The target is the archaeal small ribosomal subunit protein eS17. Its site combines a helical surface, where hydrophobic side chains lie among charged ones, with a loop carrying an aspartate and a lysine.

Target sequence: MGNIYTKDIKRIVKEIYDRYKDEIKDDYNTNKQIVIRYVDVKSKKVRNRIAGYLTRYYKIMKEKETSPAEEKEEISEEI

Starting antibody Fv: VH: QVQLQQSGPRLVRPSQTLSLTCAISGDSVTNYFLYWSWIRQSPSRGLEWLGRTNFDDTPSNDYAVSVKSRITVNPDTSRNQFTLQLNSVTPEDTALYYCARSDTRVIRPHFEYWGQGTLVTVSS VL: QSALTQPASVSGSPGQSITISCTGTSSDIGGYDYVTWYQQHPDKAPKVLLYYVSRRPSGVSSRFSGSKSGNTASLTISGLQAEDQADYHCSSFTSGNTFVFGGGTKLTVL

Computed backbone of the complex, before any changes:
Amino acid sequence: MGNIYTKDIKRIVKEIYDRYKDEIKDDYNTNKQIVIRYVDVKSKKVRNRIAGYLTRYYKIMKEKETSPAEEKEEISEEI
Amino acid sequence: QVQLQQSGPRLVRPSQTLSLTCAISGDSVTNYFLYWSWIRQSPSRGLEWLGRTNFDDTPSNDYAVSVKSRITVNPDTSRNQFTLQLNSVTPEDTALYYCARSDTRVIRPHFEYWGQGTLVTVSS
Amino acid sequence: QSALTQPASVSGSPGQSITISCTGTSSDIGGYDYVTWYQQHPDKAPKVLLYYVSRRPSGVSSRFSGSKSGNTASLTISGLQAEDQADYHCSSFTSGNTFVFGGGTKLTVL
């Protein structure tokens, strides 16, 4: 299942979010284009996994903004 | 620890092919997130990136415009190494050649690990 | 011409601050935050000092700092020390999936 890549994908997604969060949307296909533009990974399978995780991470972070009481929770386990 | 060990001839005649090898320990040449580059250094041009390879199921290469008609960078999965082939060399190709690794997991391409360098002279 | 322009040499005395500039174009430094600075001592391979304009790898002294304005990046070394005497190279990612370097700057500590 590519378990050795999950930690790496999480790191990449956090970097994308920290740098380019204004471009990220709740839309997988939009986020695929963001990954293609900014991430220097050639494998389509890996890019698609990054985009999927980025979309989920974006949703979690947007929920955090609308629900401040959850701000203290770690988000890394929700994928 | 990641280490890059270079080998190859130090003298090449004009019009021949320059071939160098970079052996990798502590990483795999087939890692999806790693790029393996060749960079050279000369007094007249300083550091010059030549090209790179990233290999998972299929190799993927990028080359500098100045050399792309003459260069090939190949992974060798059986020996965990990668090679440089630079065709039709001239004395302008005389330089100190380095192999180097970059890592896309930080999404910023920079070269954190370098080989020891191989000084190649192109001379008749 | 995508090569980055650095001064050929810079000098300073111990304890002083010095700045090395690196000027490119909108296709490299101006368009990306992928500026990297390398330190190179004689007969050694380059070593990363800063990447992403200003981020320090673990183990690099806080005396090294970086910034960017428009097409120009800057490396500042504060509290100059004898071991800082070396060559300094800037680099940037470009729009063609390639990398460019500056010509290098020789720092002399007097």

Binder residues carry H: or L: for the heavy or light chain, numbered sequentially along each, and target residues have no prefix. All structures and binding effects here are computed, not measured. Each trial modifies the incumbent, the best design so far.

Owing to H:R52H + H:I107W, the complex is predicted to weaken sharply. H:Arg52 normally forms a salt bridge with Asp40, and H:Ile107 rests on Ile12 and Glu15. The variant has no reliable pose, but a mostly neutral histidine probably gives up the bridge, and tryptophan may crowd the helix.

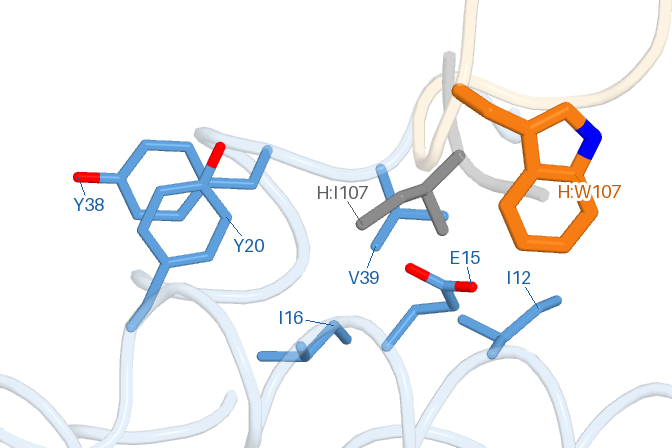
H:I107W overlaid on the earlier pose near Ile12 and Glu15, with the old side chain gray, the new one orange and target residues blue. Only one of the repeated predictions is pictured each time, with dashes for its possible hydrogen bonds; the description keeps to bonds found in a majority of the models.

Relative to the incumbent, H:Y35F + L:Y34I seems to leave predicted complex formation unaffected. The tyrosines' hydrogen bonds to the Asp40 backbone and Tyr20 disappear. Perhaps in compensation, H:Thr104 bonds to that backbone and H:Ile107 reaches Tyr38. Neither swap is kept.

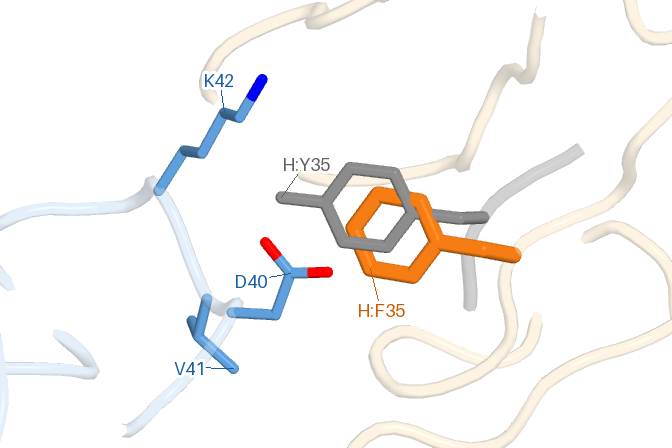
H:Y35F beside Asp40, Val41 and Lys42.

With H:F33N + H:S60K, predicted affinity is diminished. In the incumbent, H:Phe33 lies against Tyr5, Asp8, Ile12, Val41 and Val46, while H:Ser60 meets Lys42. No dependable model emerges, though asparagine seems a poor match for that largely hydrophobic patch, and lysine could repel Lys42.

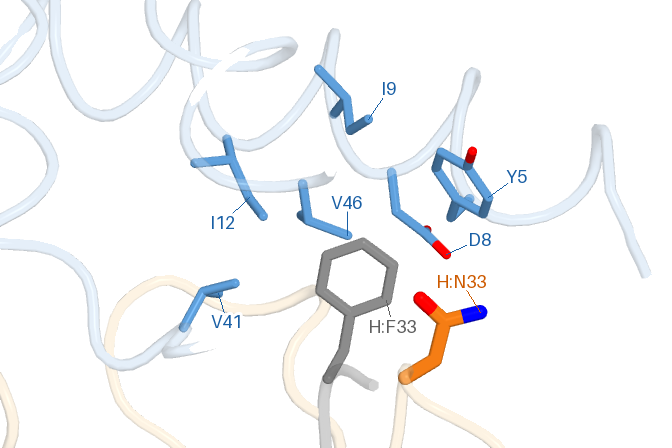
H:F33N among Tyr5, Ile12, Val41 and Val46.

Owing to H:F33M + H:R52Y, the complex is expected to weaken. This trial removes both the ring on the hydrophobic patch and the charge paired with Asp40. Either loss could matter, and the new geometry is uncertain.

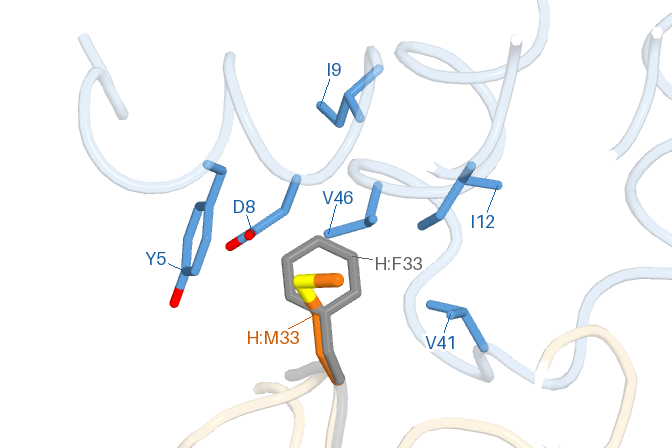
H:F33M overlaid on the earlier pose near Tyr5, Ile12 and Val46.

Relative to the incumbent, H:N54Q + H:R105K appears to leave modelled binding unchanged. H:Arg105 pairs with Asp8 and touches Ile12, whereas the lysine lies along Tyr38, Val39 and Asp40. A new bridge from H:Asp103 to Arg11 may offset the lost one, and H:Gln54 remains peripheral. The incumbent stays.

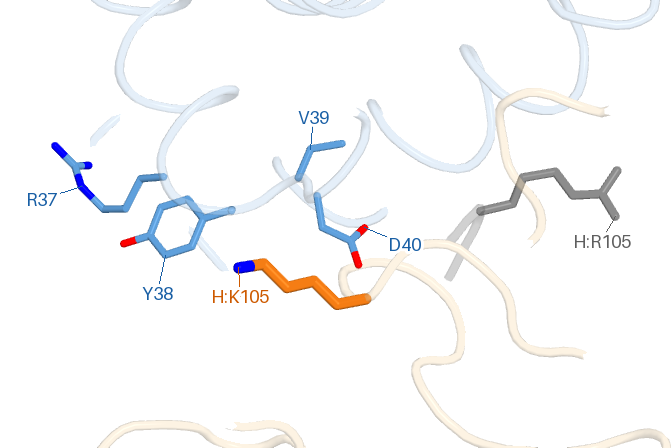
H:R105K near Tyr38, Val39 and Asp40, with the old binder overlaid on the new pose.

With L:Y34M + L:N97Y, predicted affinity is retained. Methionine gives up the hydrogen bond to Tyr20 and only grazes Tyr38, while L:Tyr97 settles against Lys42, which the asparagine hardly reaches. H:Tyr35 also stops packing against Asp40. Gains and losses may cancel, and the pair is set aside.

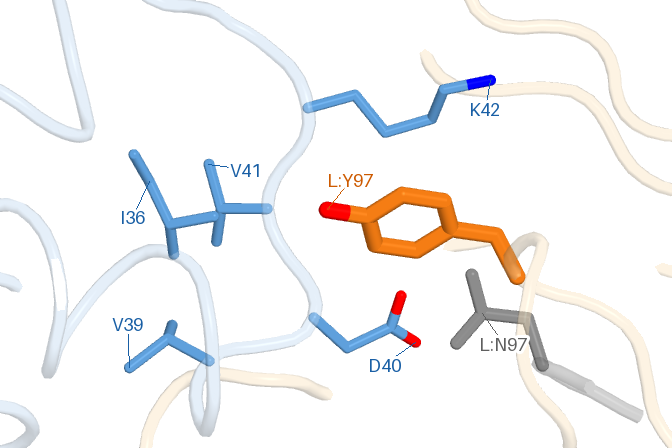
L:N97Y beside Asp40, Val41 and Lys42.

Owing to H:N54E + H:R108H, the complex is predicted to weaken greatly. In the incumbent, H:Asn54 skims Lys42 and H:Arg108 leans on the like-charged Arg19. Removing that repulsion might be expected to help, so these contacts do not explain the result, and there is no trustworthy new pose to consult.

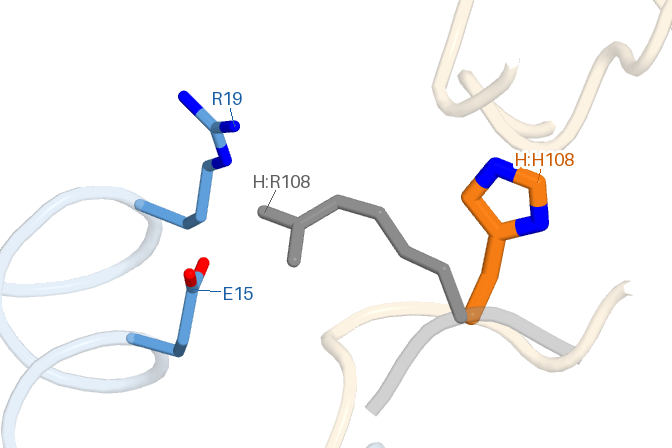
H:R108H overlaid on the earlier pose near Glu15 and Arg19.

Relative to the incumbent, H:Y35E + H:S60L is predicted to strongly disfavor complex formation. The variant cannot be placed reliably. Glutamate would put negative charge by Asp40, where tyrosine donates a backbone hydrogen bond, and leucine might crowd Lys42 where serine fits.

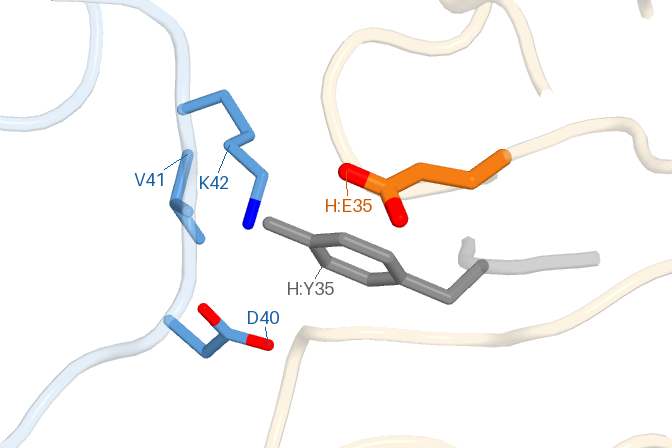
H:Y35E beside Asp40, Val41 and Lys42.

With H:R52T + H:T104D, predicted affinity falls steeply. Both original residues contact Asp40. Although the pose is unresolved, removing its positive partner while adding a neighboring carboxylate plausibly turns attraction into repulsion.

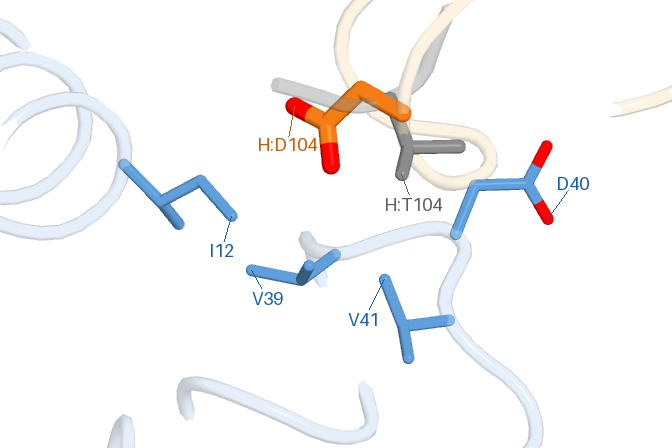
H:T104D overlaid on the earlier pose near Val39, Asp40 and Val41.

Owing to H:T104P + H:V106I, the complex is expected to weaken. H:Thr104 sits against Asp40, while H:Val106 only brushes Glu15. Proline could distort CDR-H3 here, but without a credible structure or separate swaps, that remains conjecture.

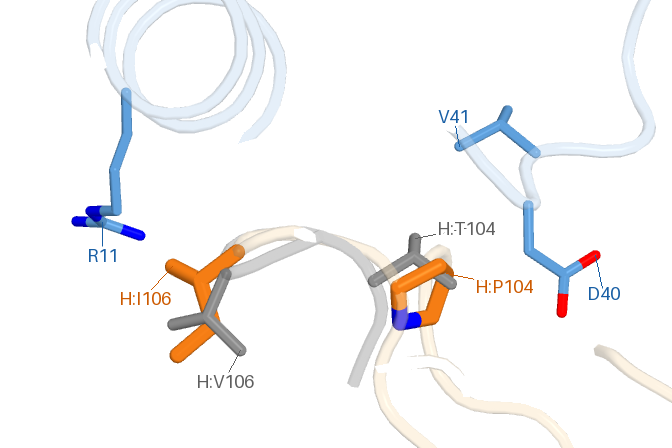
H:T104P + H:V106I with Arg11, Asp40 and Val41.

Relative to the incumbent, H:Y35K + L:R55E is predicted to favor complex formation, and both swaps carry forward. L:Arg55 bridges to Glu15 but sits near Arg19; glutamate instead pairs with Arg19, an appealing explanation that this trial cannot isolate. H:Lys35 loses the tyrosine's hydrogen bond and scarcely reaches Asp40, though its charge suits that neighbor. The light chain also gains hydrogen bonds to Arg37 and Tyr20.

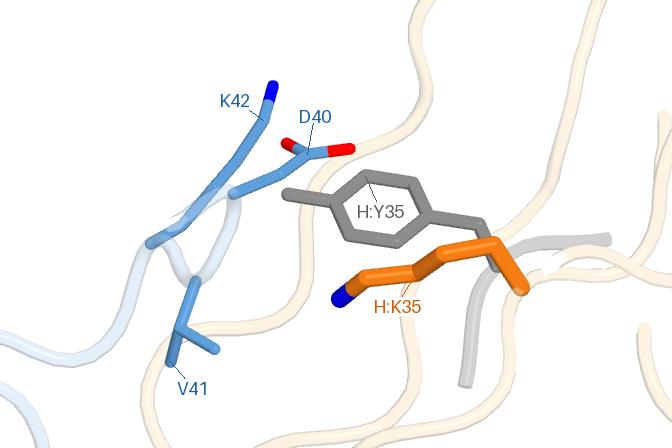
H:Y35K beside Asp40, Val41 and Lys42.

With H:F33M + H:N54A, predicted affinity drops below that of the new incumbent. Methionine touches Ile4 instead of the patch under the phenylalanine, and alanine loses the asparagine's contact with Lys42. H:Arg105 also comes away from Ile12, suggesting poorer coverage of the hydrophobic surface.

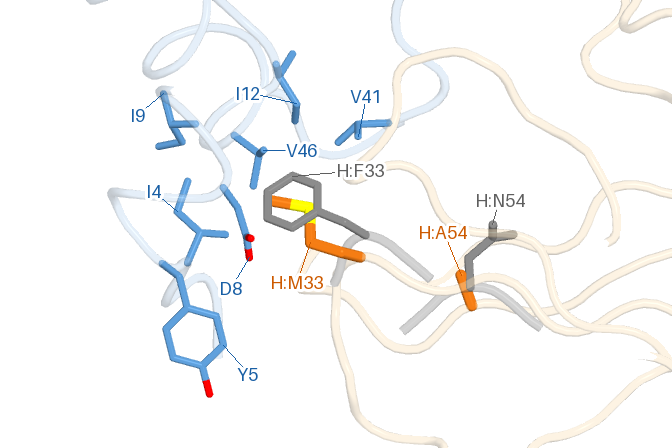
H:F33M + H:N54A with Ile4, Tyr5, Ile12 and Val41.

Owing to H:R108P + L:N97G, the modelled complex strengthens greatly, and this variant becomes the incumbent. H:Arg108 by now only grazes Tyr20, and neither L:Asn97 nor either replacement holds a lasting contact, so the effect is probably indirect. Proline may shape CDR-H3 while removing positive charge near Arg19, and glycine may relax CDR-L3. Elsewhere, the H:Ile107 backbone gains a hydrogen bond to Arg19 and L:Tyr32 meets Tyr38, although H:Phe33 leaves Val41 and Val46.

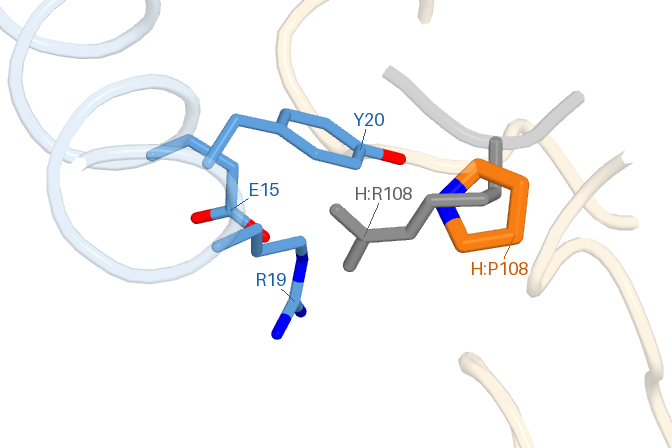
H:R108P near Glu15, Arg19 and Tyr20.

Relative to the incumbent, H:D56N + L:Y34F seems to favor complex formation in the prediction, and both swaps are kept. Phenylalanine still packs against Tyr38 without the tyrosine's bond to its backbone, so the hydroxyl looks dispensable. H:Asn56 loses a marginal contact with Lys42, while neighboring H:Asp57 gains packing with Val41 and a hydrogen bond to the Lys42 backbone. A better seated CDR-H2 may contribute.

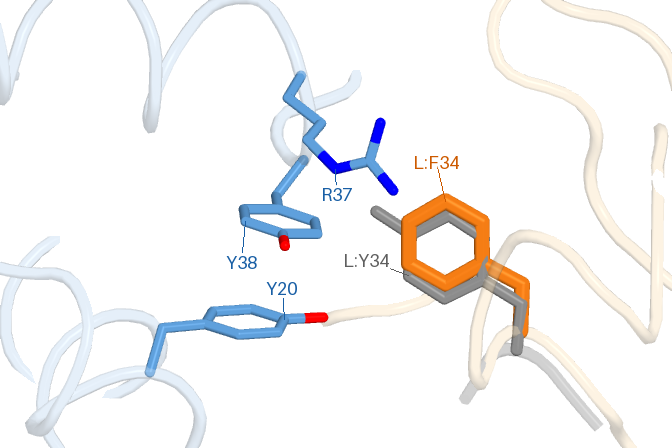
L:Y34F beside Tyr20, Arg37 and Tyr38.

With H:R52Y + L:Y32F, predicted affinity is diminished. L:Phe32 preserves the packing against Arg37 and Tyr38, which points suspicion at H:Tyr52: it forfeits the Asp40 bridge and merely brushes Lys42. H:Lys35 now pairs with Asp40, apparently without making up the difference, and H:Asp57 loses its recently gained contacts.

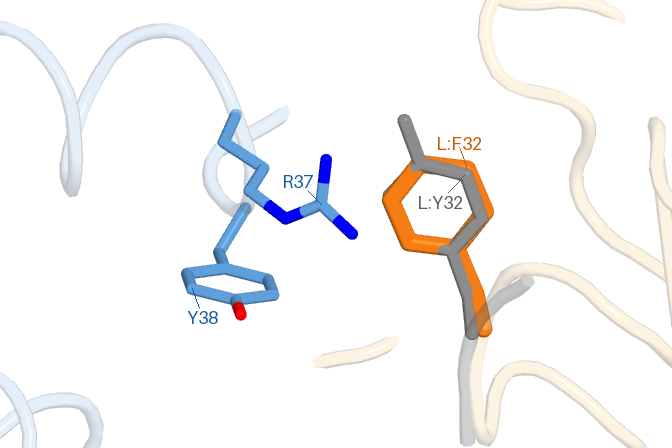
L:Y32F against Arg37 and Tyr38.

After H:F33I + H:D57E, the modelled complex stays about as stable as before. Isoleucine keeps Asp8 but trades Tyr5 and Ile12 for Ile4, and glutamate preserves the hydrogen bonds to the Lys42 and Ser43 backbone. A new bond from H:Thr104 to the Asp40 backbone may help balance the shift. The incumbent stays.

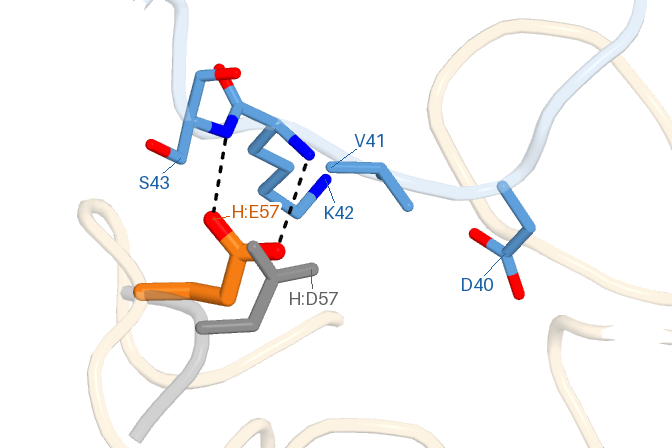
H:D57E beside Val41, Lys42 and Ser43.

Relative to the incumbent, H:Y32D + H:R105I is predicted to strongly disfavor complex formation. H:Tyr32 covers Tyr5, Val41 and Val46, whereas aspartate, ill suited to that surface, makes no stable contact. H:Ile105 still touches Arg11 and Ile12 but cannot replace the arginine's bridge to Asp8. H:Ile107 also loses its bond to Glu15 and packing with Ile16. Either swap could be responsible.

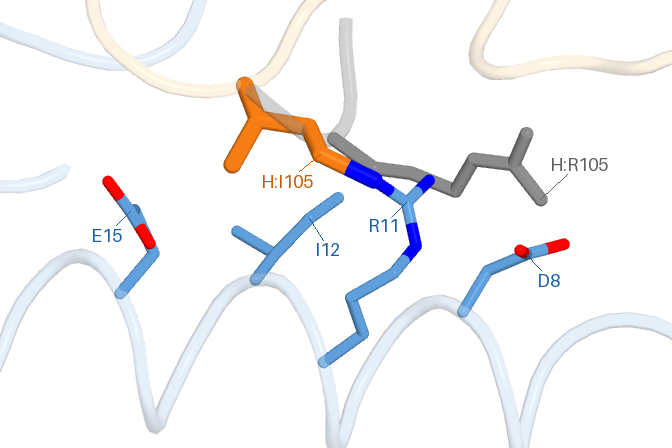
H:R105I among Asp8, Arg11, Ile12 and Glu15.

The best design overall carries H:Y35K + H:D56N + H:R108P + L:Y34F + L:R55E + L:N97G. Its interface is confidently modelled, and its predicted binding is far better than that of the start.

Final sequence: VH: QVQLQQSGPRLVRPSQTLSLTCAISGDSVTNYFLKWSWIRQSPSRGLEWLGRTNFNDTPSNDYAVSVKSRITVNPDTSRNQFTLQLNSVTPEDTALYYCARSDTRVIPPHFEYWGQGTLVTVSS VL: QSALTQPASVSGSPGQSITISCTGTSSDIGGYDFVTWYQQHPDKAPKVLLYYVSERPSGVSSRFSGSKSGNTASLTISGLQAEDQADYHCSSFTSGGTFVFGGGTKLTVL

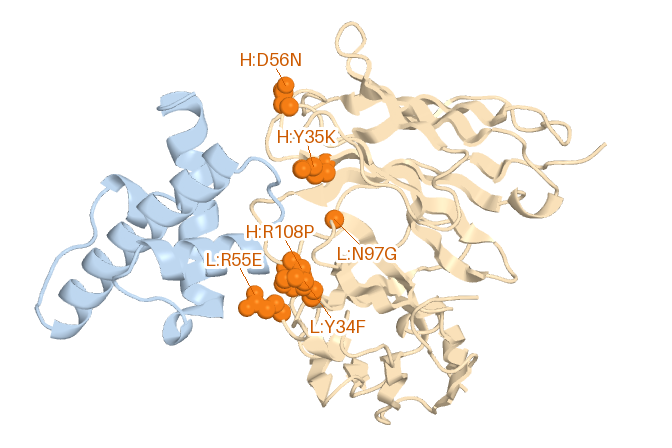
The final complex, with the target pale blue, the binder pale orange and side chains that differ from the start as orange spheres.

The predictions favor a binder that matches the target's charges one by one: H:Arg52 with Asp40, H:Asp62 with Lys42, H:Arg105 with Asp8 and L:Glu55 with Arg19. They also favor hydrophobic cover, with H:Tyr32 and H:Phe33 on the patch around Tyr5, H:Ile107 along Glu15, Ile16 and Arg19, and aromatic rings at L:32 and L:34 against Tyr38. An acidic side chain at H:57 holds the backbone of Lys42 and Ser43. Proline at H:108 and glycine at L:97 are favored together, despite making no lasting contact themselves.

Because the swaps come in pairs, individual preferences remain inferences. Isoleucine at H:33 and lysine at H:105 appear tolerable. The predictions argue against replacing H:Arg52, putting asparagine or methionine at H:33, removing the H:32 ring together with the H:105 charge, or placing acidic side chains beside Asp40 at H:35 or H:104.